Researcher: The target is a sensor histidine kinase from an unclassified Clostridium, possibly just one domain of it.

Target sequence: MAEDGDNEKVVEMTSDLSGFFRTVLSGGRDFITIAEEETHIRSYLKIQKIRYEDILEYNMNIESAIKDRMVLKMILQPVVENALYHGIKNKRGGGTITIRGYEDKSGIVFEVEDNGKGMDEETLKKLRDKIRGGTEINEKGGFGLSNVVQRIHMYYGDSSDIIIESEQNVGTCVKIYLGHMIQEES

Starting minibinder: MRREEFRKRLRRALKRFVERFDELLREYEKFLFVEDEEEREELEREFWEKLEDLIERFEEKVEKLRRENQ

Computed backbone of the complex, before any changes:
Amino acid sequence: MAEDGDNEKVVEMTSDLSGFFRTVLSGGRDFITIAEEETHIRSYLKIQKIRYEDILEYNMNIESAIKDRMVLKMILQPVVENALYHGIKNKRGGGTITIRGYEDKSGIVFEVEDNGKGMDEETLKKLRDKIRGGTEINEKGGFGLSNVVQRIHMYYGDSSDIIIESEQNVGTCVKIYLGHMIQEES
Amino acid sequence: MRREEFRKRLRRALKRFVERFDELLREYEKFLFVEDEEEREELEREFWEKLEDLIERFEEKVEKLRRENQ
């Protein structure tokens, strides 16, 4: 009945997510469309909303003009995870994660902003130094960002950048700039 | 079993599923840094097997709860 329909809807949602991951992750593709990355992140946040229903809100605003463009897969995932686990989960009352995607003169830009716990200046400086200095494999949260930075530089080179701004008790914003990919010879 | 107890057990099962799913996803993210294509493909295959098993066990749990709700 109505109760059975709700239970079947939950089971169907989990099966749909498995199918999505099977399609996106299998086959060895390094690049997917921005639409595919958006779908993956939205699905992840829907799942996490189940765990954190009272404290997690989210918005995604990806400009339709860029959705068919190809990007390195799984670049947003670690950033969104940091916003949830280090920003929202650690703040009383929770908060909101806002994800934006657009294009400007520098190329494609993604923003992941949370109004969570934030970081003080010393913590932020240490994080920035870690991801710039290459001592990247020491912390889980910083580990994920370091990996994203390394992967992005590998495929986009100097035309890419990651900027982190944060203020304690205000929140954190991570901006990812993707310029032109490094072209292979031939 | 009462409808309220059924809903409580279902919600608990769902939260456990999401927790396990999140753990598997974090394991997979570590494999994205692996440069060796064959090694990465093997790790992705192992991830897939664990995820499918997790989903299957969750579906079995839900079905068992539905039978007990008489």

Modeller: All structures and outcomes here are computed, so experiments might show something different.

Researcher: Binder Leu10 rests against target Asn7, while binder Phe47 has no steady contact. Can I order p.Leu10Gln/p.Phe47Trp without worrying about losing binding?

Modeller: Yes, predicted binding holds steady. Gln10 still meets target Asn7, and Trp47 only grazes target Leu25, so neither seems to add much. The starting sequence remains the working design.

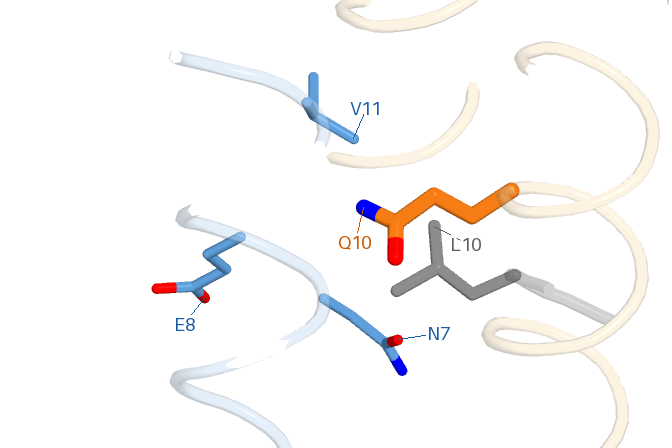
Binder p.Leu10Gln beside target Asn7, Glu8 and Val11, with the old side chain gray, the new one orange and target residues blue. Dashes in these pictures mark polar contacts in a single prediction; the text counts only contacts that most of the models share.

Researcher: Binder Glu19 lies against target Arg51, and Asp36, in the binder's loop, has no stable partner. Does p.Glu19Asp/p.Asp36Leu leave affinity intact?

Modeller: No, predicted affinity drops, and the pair is discarded. The model cannot place this binder reliably, so contacts offer no explanation, and either substitution could be responsible.

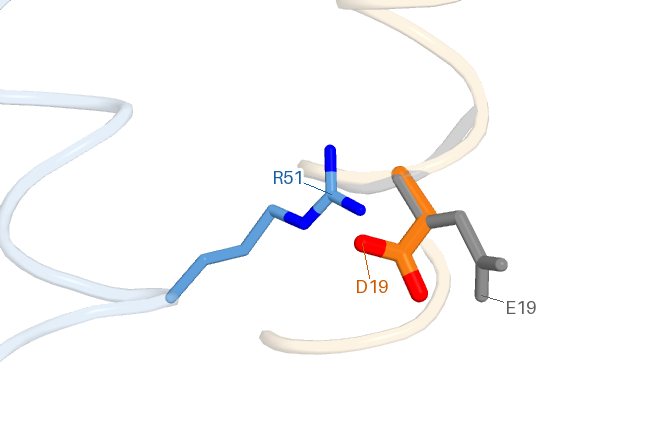
Binder p.Glu19Asp near target Arg51, with the variant overlaid on the earlier pose.

Researcher: Binder Phe17 touches target Thr14, and binder Arg40 forms a salt bridge with target Asp30. What does p.Phe17Arg/p.Arg40Val do to binding?

Modeller: Nothing, by prediction. Arg17 and Val40 merely brush target Met13 and Gly28. The pose shifts and binder Arg7 pairs with target Asp6, which may offset the losses. The working design stays.

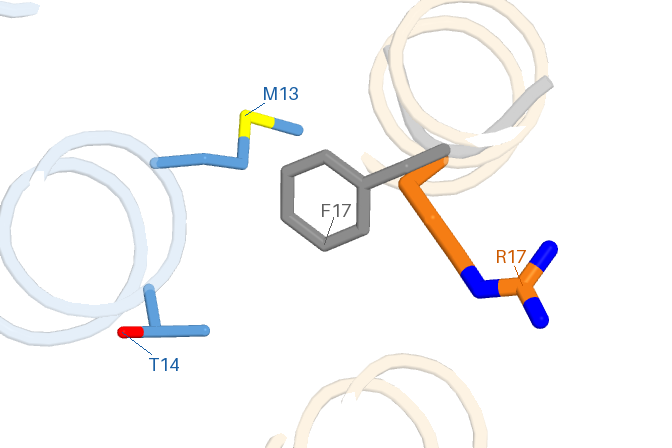
Binder p.Phe17Arg with target Met13 and Thr14.

Researcher: Phe58, on the binder's second helix, covers target Val10 and Thr14. Is p.Phe58His a tighter or looser binder than the working design?

Modeller: Neither; computed affinity matches, and Phe58 stays. The smaller, more polar ring settles against target Met13 instead, apparently a fair exchange.

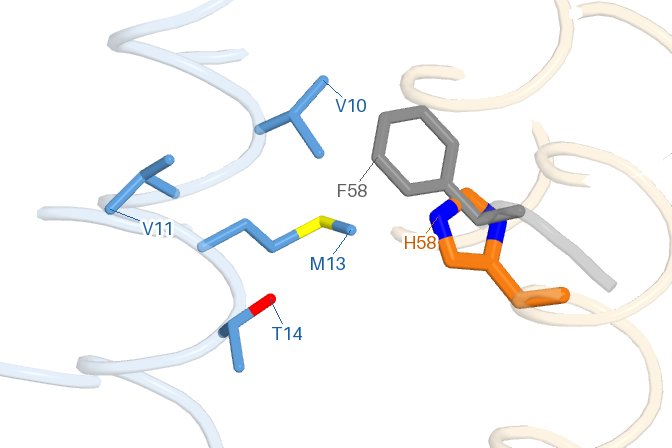
Binder p.Phe58His among target Val10, Val11, Met13 and Thr14.

Researcher: Asp22, on the binder's first helix, hydrogen-bonds to target Tyr44, Gln48 and Tyr85 and pairs with Arg51, but sits near the like-charged Glu81. Would p.Asp22Glu beat the working design?

Modeller: Most likely, yes, and it becomes the working design. Glu22 keeps the bonds to both tyrosines, though not its links to Gln48 and Arg51, and remains near Glu81. The pose shifts, bringing binder Leu14 onto target Arg51 and binder Arg11 to the backbone of target Ile50. The extra methylene may let the helix sit better while the carboxylate still reaches the tyrosines.

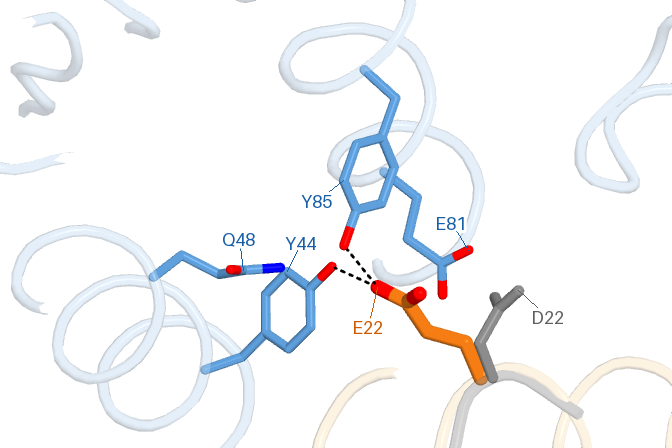
Binder p.Asp22Glu with target Tyr44, Gln48, Glu81 and Tyr85, the old binder overlaid on the new pose.

Researcher: Binder Phe6 and Leu10 now touch target Asn7 and Val10, respectively. Is p.Phe6Asn/p.Leu10Ile safe to order?

Modeller: Yes, binding should hold steady, though the pair is not kept. Asn6 hardly reaches target Asn7, while Ile10 touches both Asn7 and Val10. This end of the helix seems tolerant.

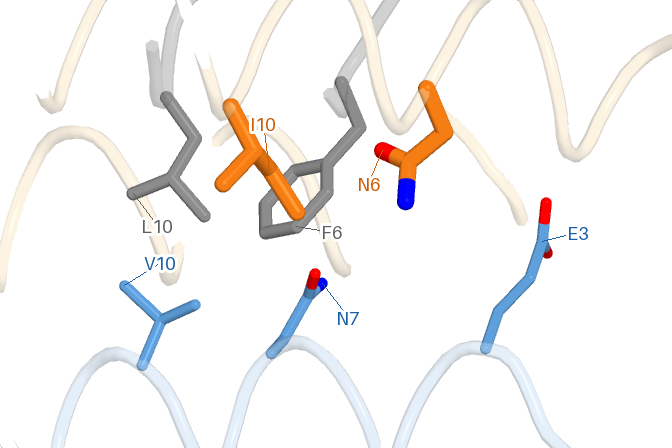
Binder p.Phe6Asn/p.Leu10Ile near target Glu3, Asn7 and Val10.

Researcher: Binder Glu29 only skims target Pro78, Gly144 and Asn147. Does affinity survive p.Glu29Arg?

Modeller: Yes, modelled affinity is intact. Arg29 lies against target Pro78 and Asn147 and makes a backbone hydrogen bond with the latter. Binder Trp48 and Leu51 lose touch with target Phe21, perhaps cancelling that gain. Glu29 stays.

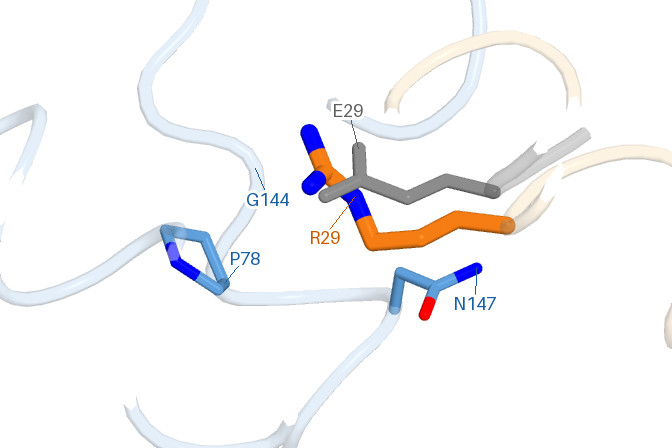
Binder p.Glu29Arg with target Pro78, Gly144 and Asn147.

Researcher: Binder Leu10 contacts target Val10, and binder Glu52 lies along target Arg22 in a salt bridge. A verdict on the effect of p.Leu10His/p.Glu52Gln?

Modeller: Decline, in the prediction, so it is dropped. His10 still touches target Val10, but neutral Gln52 has no steady partner, and binder Arg11 loses its bond to the target backbone. The missing charge pair is a plausible cause, although His10 may contribute.

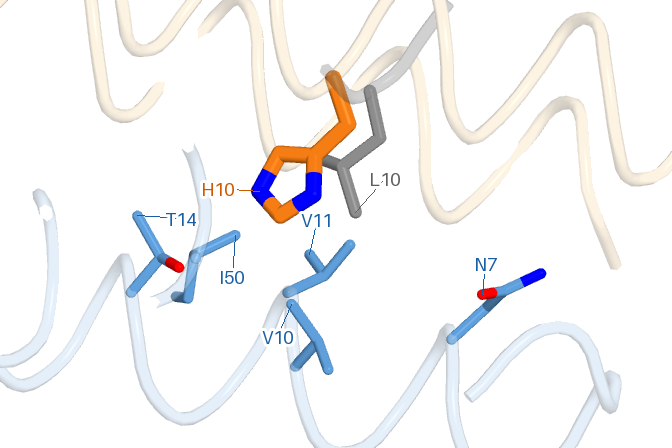
Binder p.Leu10His amid target Asn7, Val10, Val11, Thr14 and Ile50.

Researcher: Binder Glu29 has those faint contacts around target Pro78, and binder Leu51 leans on target Phe21. Is p.Glu29Lys/p.Leu51Gly tighter or looser?

Modeller: Far looser by prediction, with no dependable pose, and it is set aside. Glycine removes a hydrophobic side chain and tends to destabilize helices. Since position 29 tolerates positively charged arginine, Gly51 is the likelier cause, but it is not tested alone.

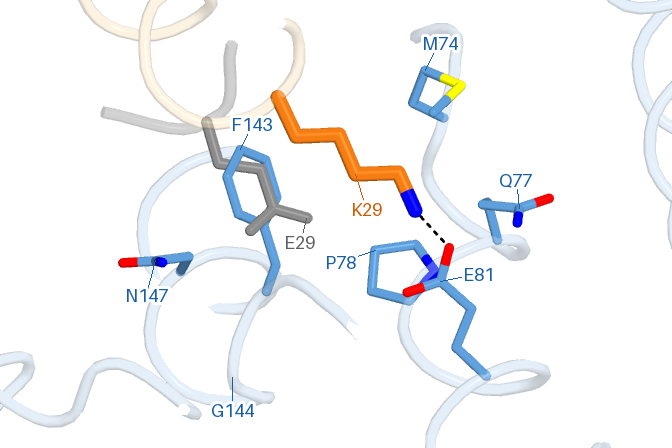
Binder p.Glu29Lys with target Met74, Gln77, Pro78, Glu81, Phe143, Gly144 and Asn147.

Researcher: Binder Leu14 nestles against target Ile47, Ile50 and Arg51. If built, would p.Leu14Pro outdo the working design?

Modeller: Probably not; it is predicted to fall short, so Leu14 stays. Pro14 keeps target Ile50 and Arg51 but misses Ile47, and binder residues 6, 10 and 11 lose contacts too. Proline lacks the amide hydrogen a helix needs, so it probably distorts this stretch.

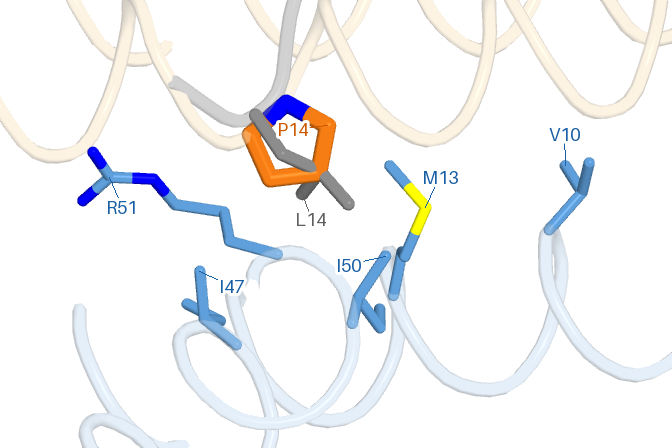
Binder p.Leu14Pro with target Val10, Met13, Ile47, Ile50 and Arg51.

Researcher: Binder Arg11 bonds to the backbone of target Ile50 and pairs with Glu53, while binder Trp48 covers target Phe21 and Leu25. Can I order p.Arg11Met/p.Trp48Met without risking binding?

Modeller: Yes, binding should improve, and this becomes the working design. Met11 trades those polar links for packing against target Ile50. Met48 keeps target Phe21 and Leu25 and adds Arg22. Flexible, nonpolar side chains may fit these patches more closely, though the credit cannot be divided.

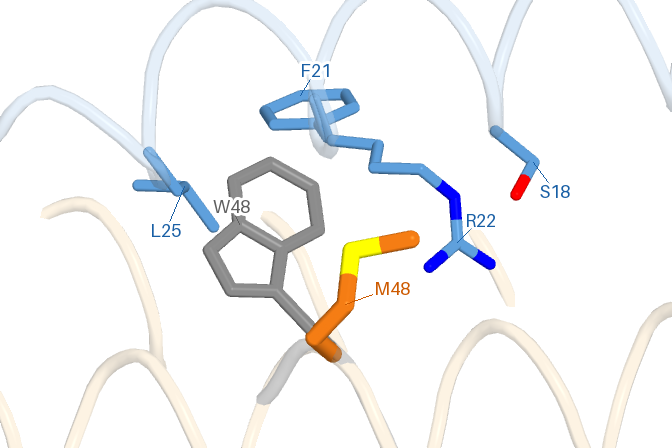
Binder p.Trp48Met with target Ser18, Phe21, Arg22 and Leu25, the old binder overlaid on the new pose.

Researcher: Binder Leu10 now sits against target Asp6 and Asn7, and binder Ile55 against target Thr14 and Ser18. Does p.Leu10Phe/p.Ile55His leave affinity intact?

Modeller: Better than intact: predicted affinity increases, and both are carried forward. Phe10 spans target Asn7 and Val10. His55 lies on target Thr14 and Ser15, hydrogen-bonding to the threonine and to the serine's backbone. A polar ring plausibly suits that hydroxyl-rich surface better than isoleucine, but the gain belongs to the pair.

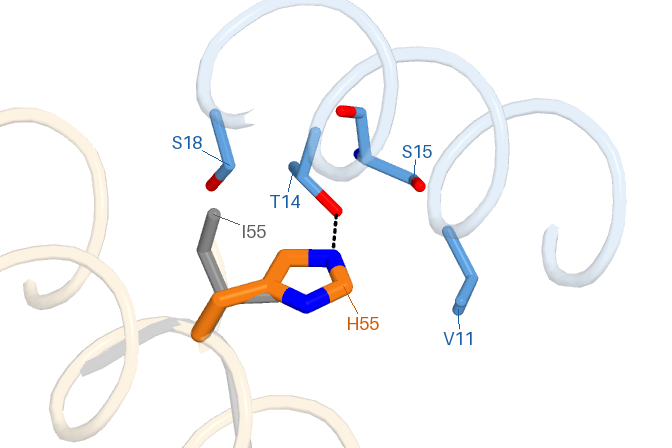
Binder p.Ile55His with target Val11, Thr14, Ser15 and Ser18.

Researcher: Binder Phe6 scarcely reaches target Asn7. What is the binding consequence of p.Phe6Tyr?

Modeller: None, as modelled, so Phe6 stays. Tyr6 gains a hydrogen bond to target Asn7, but at the interface's edge such a bond may be worth little more than one to water.

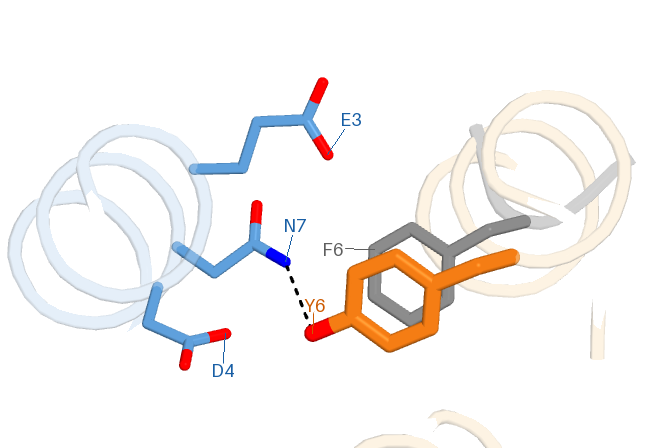
Binder p.Phe6Tyr near target Glu3, Asp4 and Asn7.

Researcher: Binder Tyr28 rests on target Phe21 and Leu25 and hydrogen-bonds to Lys73. Does p.Tyr28Phe bind more tightly or more loosely?

Modeller: Neither; expected affinity matches the working design, which stands. Phe28 loses the hydrogen bond, keeps both hydrophobic contacts and adds target Met74, suggesting the hydroxyl is dispensable.

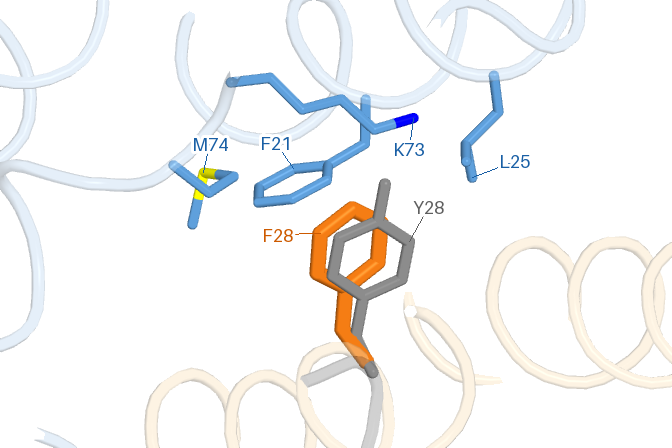
Binder p.Tyr28Phe with target Phe21, Leu25, Lys73 and Met74.

Researcher: Binder Glu29 brushes target Pro78 and Gly144, and binder Phe33 lies against target Asn147, Gln150, Arg151 and Met154. Would p.Glu29Arg/p.Phe33Trp beat the working design?

Modeller: Probably not; it is predicted to fall short and is dropped. Trp33 keeps the same neighbors. Arg29 touches target Pro78 and pairs with Glu81, while binder Arg26 loses its own hold on Glu81 and Phe143. The arginines may compete, or tryptophan may be too bulky; Arg29 alone is neutral, but only in an earlier background.

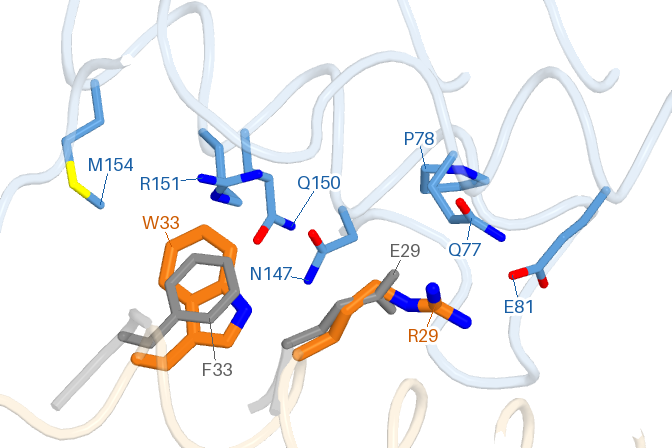
Binder p.Glu29Arg/p.Phe33Trp with target Gln77, Pro78, Glu81, Asn147, Gln150, Arg151 and Met154.

Researcher: Which design is best overall?

Modeller: The one carrying p.Leu10Phe/p.Arg11Met/p.Asp22Glu/p.Trp48Met/p.Ile55His. It is predicted to bind far better than the start, with a confidently modelled interface.

Final sequence: MRREEFRKRFMRALKRFVERFEELLREYEKFLFVEDEEEREELEREFMEKLEDLHERFEEKVEKLRRENQ

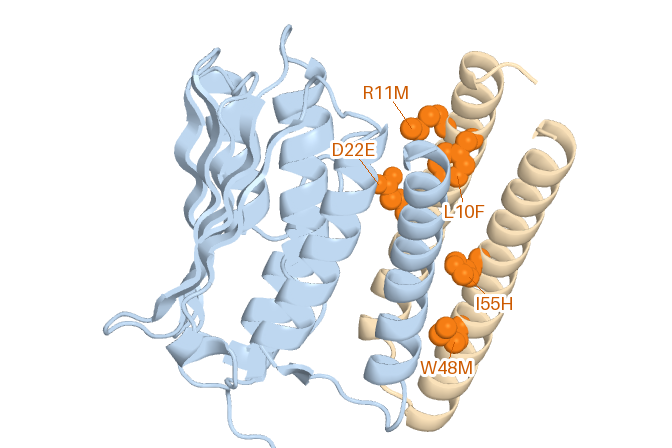
The whole final complex, with the target pale blue, the binder pale orange and side chains that differ from the start as orange spheres.

Researcher: What does this target want from a binder?

Modeller: The predictions favor a largely hydrophobic face with a few well-placed polar groups. Binder Phe10, Met11 and Leu14 cover target Val10, Ile47 and Ile50, while binder Tyr28, Met48 and Leu51 gather around target Phe21. Binder Phe33 reaches the target helix bearing Met154.

For polar contacts, they favor glutamate over aspartate at binder position 22, facing target Tyr44 and Tyr85. That is the only gain traced to a single substitution. Histidine at 55, facing target Thr14 and Ser15, and an acid at 52, facing target Arg22, have support only from paired changes.

Binder positions 6, 28 and 58 tolerate the alternatives tried, and an extra hydrogen bond does not guarantee a gain. The predictions argue against proline at 14 and, with the cause less certain, against glycine at 51 and the pairs p.Glu19Asp/p.Asp36Leu, p.Leu10His/p.Glu52Gln and p.Glu29Arg/p.Phe33Trp.